The starting design is a 74-residue minibinder that sits against glutathione peroxidase, touching it with its first two helices and the loop between them. Every structure and outcome here is a computed view of the interface, and none is a lab measurement.

The target sequence: MSDVYSYSLETSKGELKLADYKDKNILIVNVASRCGLTPQYKDLQALSDNYPQLEIVGQPCNQFKAQEPGTDDEILQFCQMKYGVTFPIARKGDVNGPQATPLYQYLKSHSEPPVHDIDWNFSKFLVKPGGKITWFPARSTKVADVEAAL

The starting binder: LKQQIAQEIFKIFDEVYADDDVSFADDPEMNRATALFFRFLVNPENDEQGIANAYEYKRVLKKKLAELRAAARR

Predicted starting complex, target first:
Amino acid sequence: MSDVYSYSLETSKGELKLADYKDKNILIVNVASRCGLTPQYKDLQALSDNYPQLEIVGQPCNQFKAQEPGTDDEILQFCQMKYGVTFPIARKGDVNGPQATPLYQYLKSHSEPPVHDIDWNFSKFLVKPGGKITWFPARSTKVADVEAAL
Amino acid sequence: LKQQIAQEIFKIFDEVYADDDVSFADDPEMNRATALFFRFLVNPENDEQGIANAYEYKRVLKKKLAELRAAARR
């Protein structure tokens, strides 16, 4: 029987194995560089700086109005140069539909509540120690709501 | 130099993308200019062509911002 910790991501910092973070909160956020919500990177970086027991990973995704068309290197350079992002950025991938990454398929089906489709850029999944998964919809939640749940 | 040029351009970038629903997926001028600017960001050297590409992106962003503002007045 698989659990969320059986998954890994290829990131800007190498392979990120969720099993290495069982004792931490893990925040997984689908991201884009050309969205009105993109300034949330600033809030996400502050959250990362202030909570050492939190691991944040960004999942670039082009499925929401094609707002992330760049290459992985271009996406990373943008995040670092504009927002000073230091947390891992995964290789670009799908979060909805049949090509959604295995991790996102798991997150959506095992979150509380379950999610059929991610709603927009900057939707968030918080994985608590022990593997409980909470979905924070992009359009109805803020980074402060995630902070309150840590 | 690169950081200064990038910050200058990011100010206009922020105005163009302030609405979370805006997209230029079907705009070849914007797509090409954006791609060349992001390559300038990745390039460790501040070569003349990269700098020219960055300023062309600034010009394209200003053009698109003016078009967005004109549409919003309707």

On the binder's first helix, K2, F10 and F13 lie along a target helix bearing F78, M81 and K82, and D14 forms a salt bridge with that lysine. Binder F13 and Y17 both rest against R34, in a target loop. The binder's own loop, from D20 to S23, meets target K65, Q67 and R139. From the second helix, binder F38, L41 and V42 cover target D73, E74, Q77, F78 and M81, with F38 also reaching R34. Each candidate is made from the working design, the best so far, and compared with it.

How does F13D turn out for binding? Predicted binding improves greatly. The phenylalanine on the binder's first helix lies against target R34 and F78, whereas the aspartate forms salt bridges with target R34 and K82. A spot between positive side chains probably suits a negative charge better than an aromatic ring. Nearby contacts shift too: binder Y57 gains a hydrogen bond to target R34, and binder L41 takes over from F38 against target F78. F13D enters the working design.

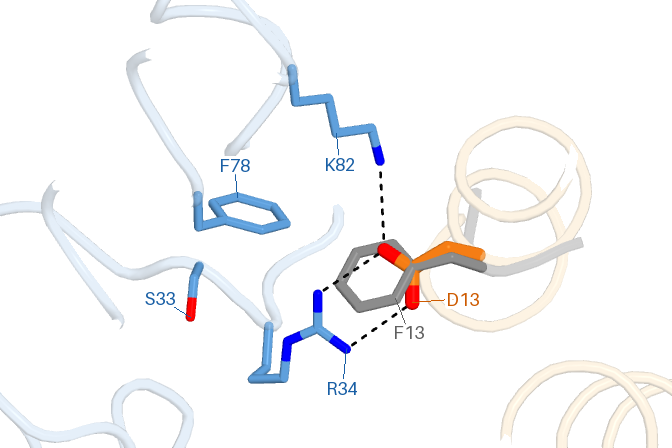
F13D beside target S33, R34, F78 and K82, with the old side chain in gray, the new one in orange and the target residues in blue. Only one of the repeated predictions is pictured each time, with dashes for its possible hydrogen bonds; some don't hold up in repeat predictions, and the text doesn't count them.

How would Y17E change the binder's engagement with the target? It weakens the modelled engagement. Binder Y17, on the first helix, leans on target R34 and shares a backbone hydrogen bond with target G36. Glutamate keeps neither contact and only grazes target G36, P39, K82 and Y83. An acid near this positive patch is not assured of a salt bridge, and the tyrosine's broad ring seems the better neighbour for the arginine here. Y17 stays.

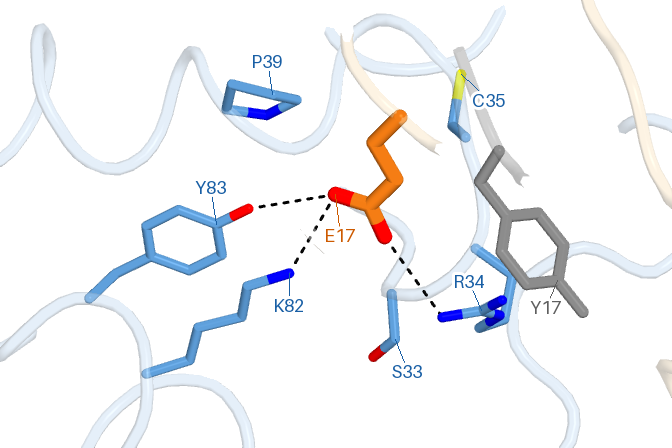
Y17E with target S33, R34, C35, P39, K82 and Y83.

What consequence does V22S have for binding? Binding is predicted to become weaker. This binder loop residue hydrogen bonds to target Q67 through its backbone, which serine does too, and binder D20 even gains a contact with target L37. The contacts therefore don't explain the loss. Perhaps the branched valine helps hold the loop in shape. The working design keeps it.

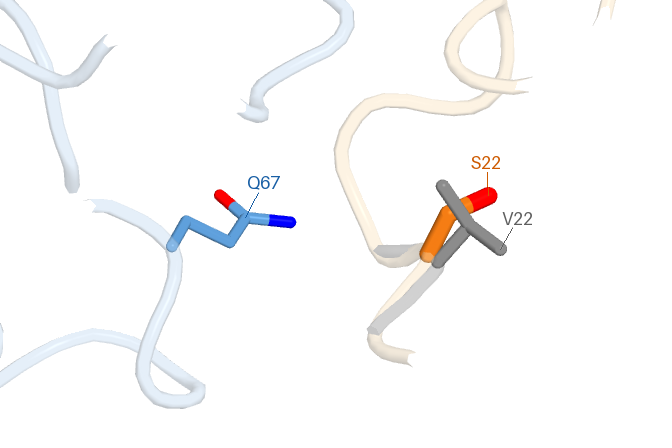
V22S next to target Q67.

What verdict does Y57W earn? An unfavourable one, as computed binding goes down. Y57 reaches from the binder's third helix to hydrogen bond with target R34. Tryptophan hardly meets that arginine, and binder F38 loses its contact with it as well. A tyrosine hydroxyl can accept a hydrogen bond from arginine, and tryptophan has no equivalent group, which may account for the difference. The edit is dropped.

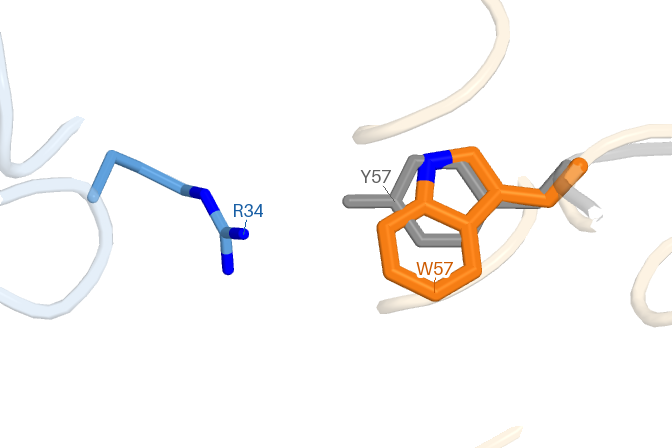
Y57W next to target R34.

Does R39A make this a better binder? No, it is predicted to make a worse one. On the binder's second helix, both arginine and alanine only brush target E74, so direct contacts offer no explanation. Longer-range attraction between the arginine and the target's acidic D73 and E74 is one possibility. R39 is retained.

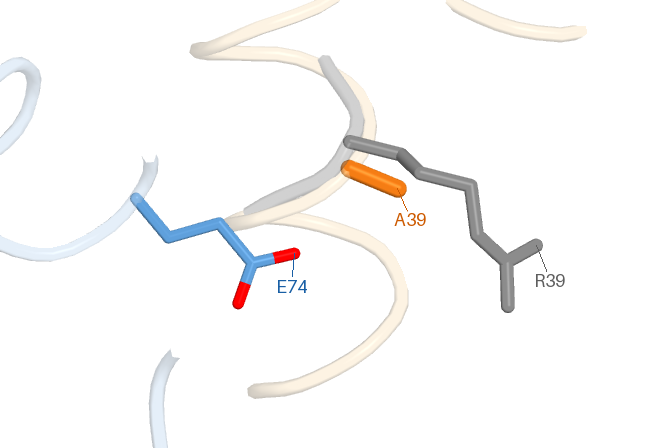
R39A next to target E74.

Is F38N a gain, a loss or neutral for binding? It is a predicted loss. The binder's F38 ring, on the second helix, spans target R34, G70 and E74. Asparagine still touches E74 and makes a hydrogen bond to R34, but the G70 contact goes, as does the hydrogen bond from binder Y57 to R34. The candidate appears to swap one polar link for another while giving up a wide packing surface. F38 stays.

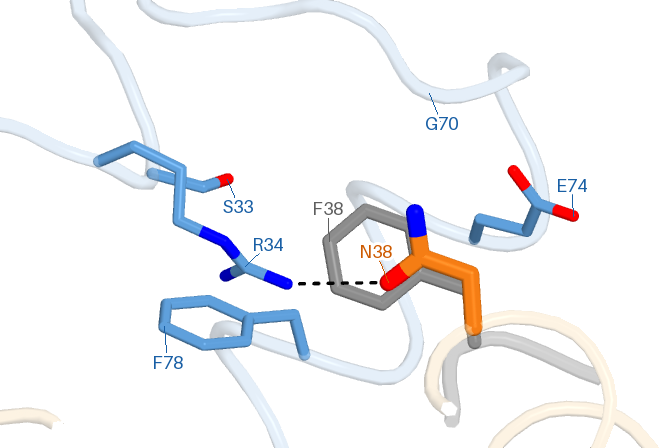
F38N among target S33, R34, G70, E74 and F78.

How does binding fare with F10Y? It is badly impaired in the prediction. F10, on the binder's first helix, nestles against target F78, M81 and K82. Tyrosine keeps F78 and K82 but loses M81, and binder Q7 no longer hydrogen bonds to that methionine's backbone. Binder F38 also comes away from target R34. The edit adds only a hydroxyl, which suggests that this largely greasy site has little tolerance for extra length or polarity. The working design is unchanged.

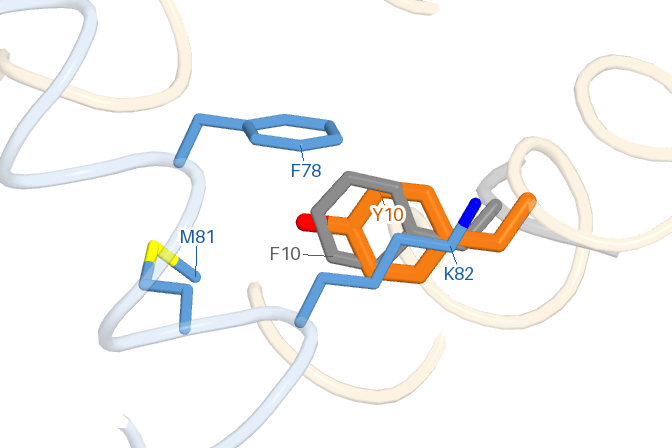
F10Y against target F78, M81 and K82.

What would V42N do to engagement with the target? It sharply weakens the computed engagement. At the end of the binder's second helix, valine fits against target D73, E74 and Q77, while asparagine scarcely reaches them. The losses spread, with binder Q3, F38 and L41 parting from target M81, R34 and F78, respectively. Polar side chains have carbon stems that can be packed against, and a compact valine probably uses these to help seat the helix. V42 is kept.

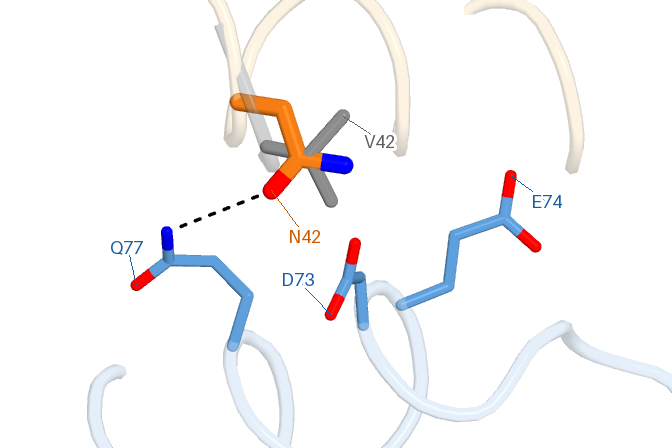
V42N with target D73, E74 and Q77.

What follows for binding from Y55L? Very little, as predicted binding is about the same. Neither tyrosine nor leucine makes a lasting contact with the target from this position on the binder's third helix, which fits the flat result. The working design keeps its tyrosine.

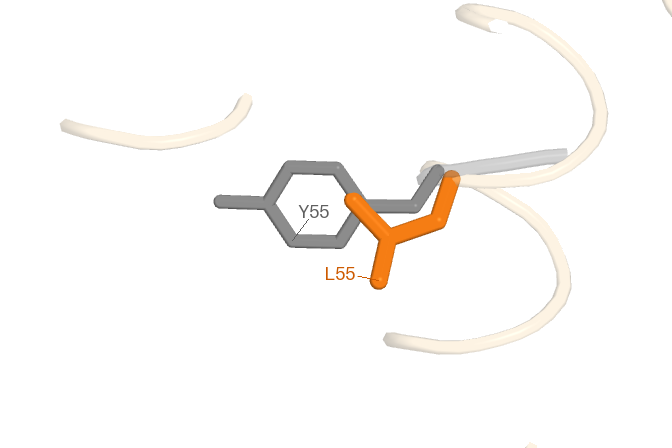
Y55L, with no target residue close enough to be drawn.

What is the verdict on D13N/F38Y/L41F? Strongly unfavourable, with modelled binding going far down. Binder N13 makes a hydrogen bond to target K82 in place of the aspartate's salt bridges to R34 and K82. Binder Y38 leaves the phenylalanine's site for target Q77, F78 and M81, and binder F41 touches M81 but not F78. New contacts form, including a hydrogen bond from binder N31 to target R34, while binder K2, Q3 and Q7 all let go of target M81. Lost charge and added bulk could both contribute, but this candidate cannot separate them. None of its edits is carried forward.

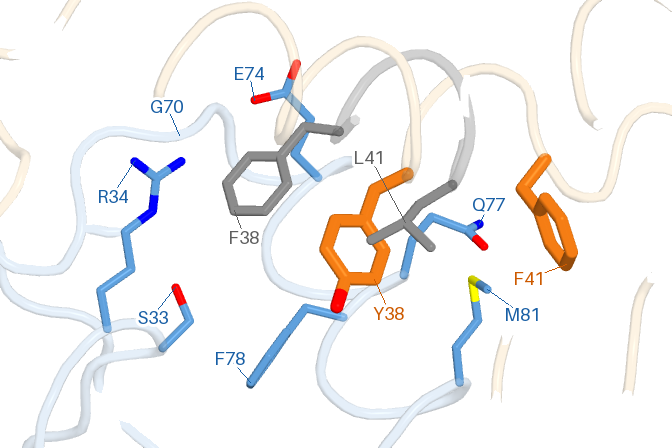
F38Y and L41F with target S33, R34, G70, E74, Q77, F78 and M81.

Does D13E/D20I/A25E make a better binder? Yes, it is predicted to. Binder E13 preserves the salt bridges to target R34 and K82. In the binder's loop, I20 gives up the aspartate's salt bridge with target R139 and its backbone hydrogen bond to Q67, and instead lies against target L37, W120 and R139. Binder E25 settles onto target K65 and A66, which alanine only skims, and binder T34 and F38 pick up target R34 and F78, respectively. Isoleucine is a natural match for leucine and tryptophan, but the gain belongs to the edits as a group. All three join the working design.

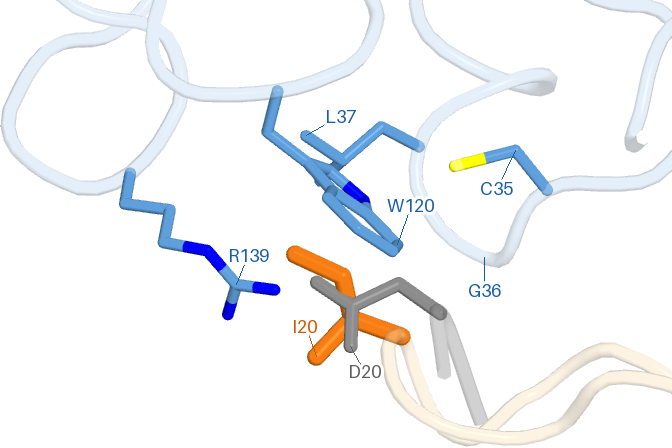
D20I with target C35, G36, L37, W120 and R139.

Does L41K count as a gain, a loss or neutral? It is a large loss in predicted binding. Leucine on the binder's second helix covers the target's hydrophobic F78 and M81, whereas lysine lies against Q77 instead. The first helix is affected too: binder K2 and Q7 lose target M81, and binder F10 loses target F78. A charged side chain likely disrupts the nonpolar cluster that both helices share. L41 stays.

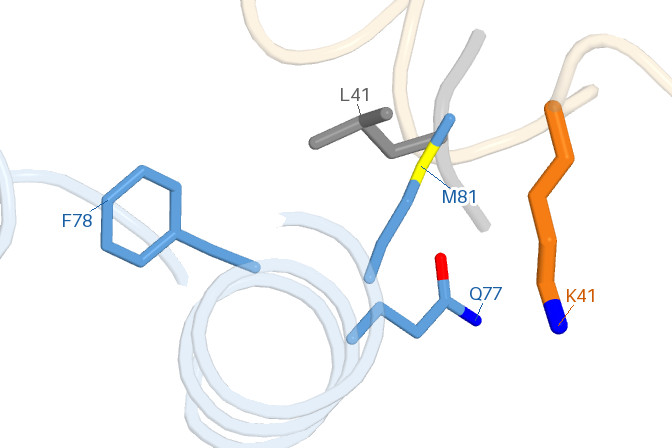
L41K beside target Q77, F78 and M81.

How does E25Q turn out? Computed binding is essentially unchanged. Glutamine in the binder's loop keeps target A66 but loses K65. Binder I20 gains a backbone hydrogen bond to target W120, while binder T34 and F38 lose target R34 and F78, respectively. These shifts may offset one another, and the negative charge at binder position 25 does not look essential. E25 remains in the working design.

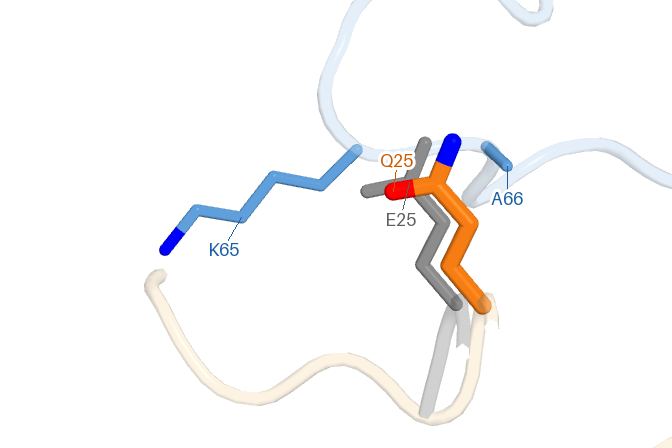
E25Q beside target K65 and A66.

How would F10Q/E13Q/F38E change engagement? It greatly weakens predicted engagement. The candidate cannot be placed on the target with any confidence, so its new contacts are unknown. The edits remove the binder ring that lies on target F78, M81 and K82, the charge that pairs with target R34 and K82, and the ring that spreads across target R34, P69, G70, E74 and F78. Losing all of these plausibly undoes the interface, though no single edit can be blamed. The candidate is set aside.

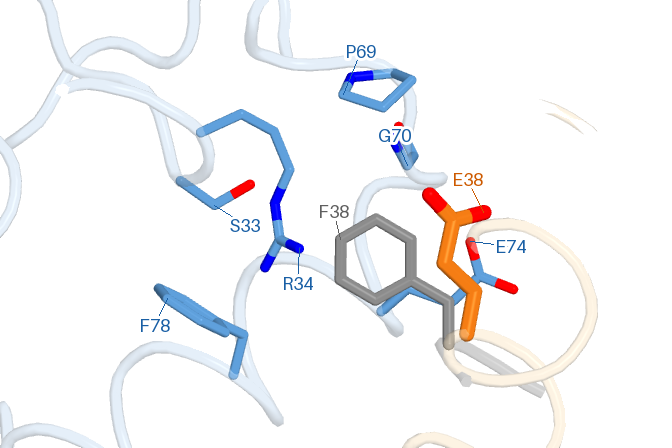
F38E, with the variant laid onto the earlier design's pose, among target S33, R34, P69, G70, E74 and F78.

What consequence does N43A have? Binding is predicted to become stronger. The position lies in the loop just after the binder's second helix, and neither residue holds a steady contact with the target. Binder Q3 regains a hydrogen bond to the backbone of target M81, while binder I20 loses target R139 and binder S23 loses its hydrogen bond to the backbone of target K65. This mixed exchange doesn't clearly explain the gain, which may come indirectly from the binder's local shape. N43A is carried forward.

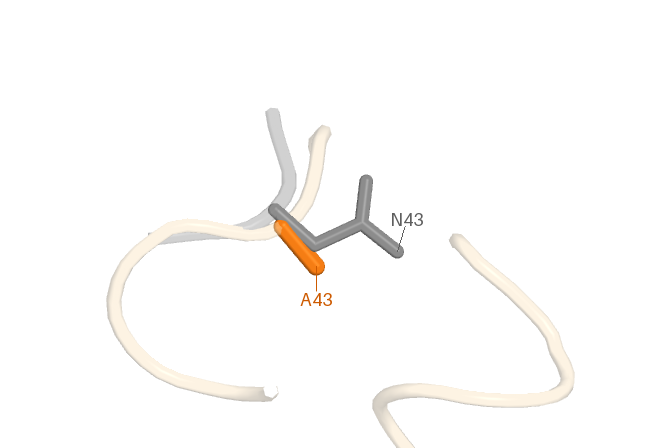
N43A, with no target residue near enough to be drawn.

What verdict does Q3R get? Neutral, as predicted binding is about flat. Glutamine near the start of the binder's first helix hydrogen bonds to the backbone of target M81, and arginine finds no steady partner on the target. That bond apparently contributes little on its own. Q3 stays.

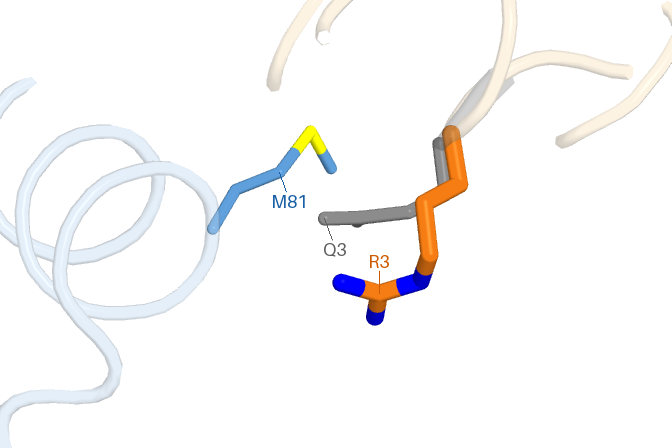
Q3R next to target M81.

The best design overall is the candidate that adds N43A. It differs from the start by F13E/D20I/A25E/N43A, its predicted binding is far better, and its interface is modelled with confidence.

Its sequence: LKQQIAQEIFKIEDEVYADIDVSFEDDPEMNRATALFFRFLVAPENDEQGIANAYEYKRVLKKKLAELRAAARR

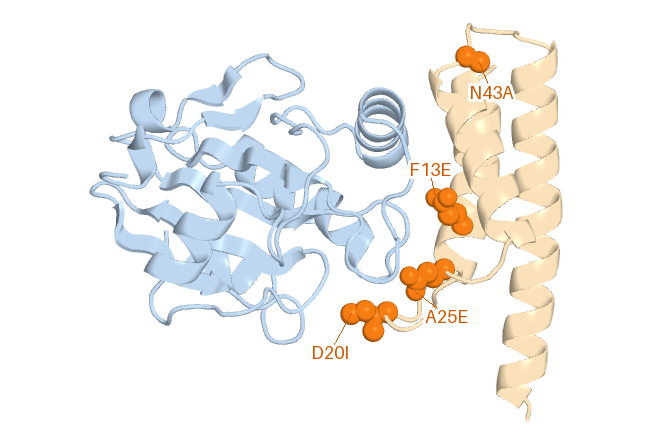
The whole final complex, with the target in pale blue, the binder in pale orange and the side chains that differ from the start as orange spheres.

For this target, the predictions favour a nonpolar core with a well-placed acid beside it. Binder F10 and L41 cover target F78 and M81, F38 lays a ring across target R34, G70 and E74, and V42 fits against target D73, E74 and Q77. Binder position 13 does best with aspartate or glutamate, bridging target R34 and K82, and binder tyrosines 17 and 57 are preferred around that same arginine. In the binder's loop, isoleucine at 20 meets target L37 and W120, though it is favoured only as part of a combined change. The predictions also prefer binder V22, R39 and A43, for reasons the contacts leave open, and tolerate the edits tried at binder positions 3, 25 and 55. What they disfavour is polar or charged replacement in the core, even a single hydroxyl on binder F10, and trading the packing of binder Y17 for an acid that finds no partner.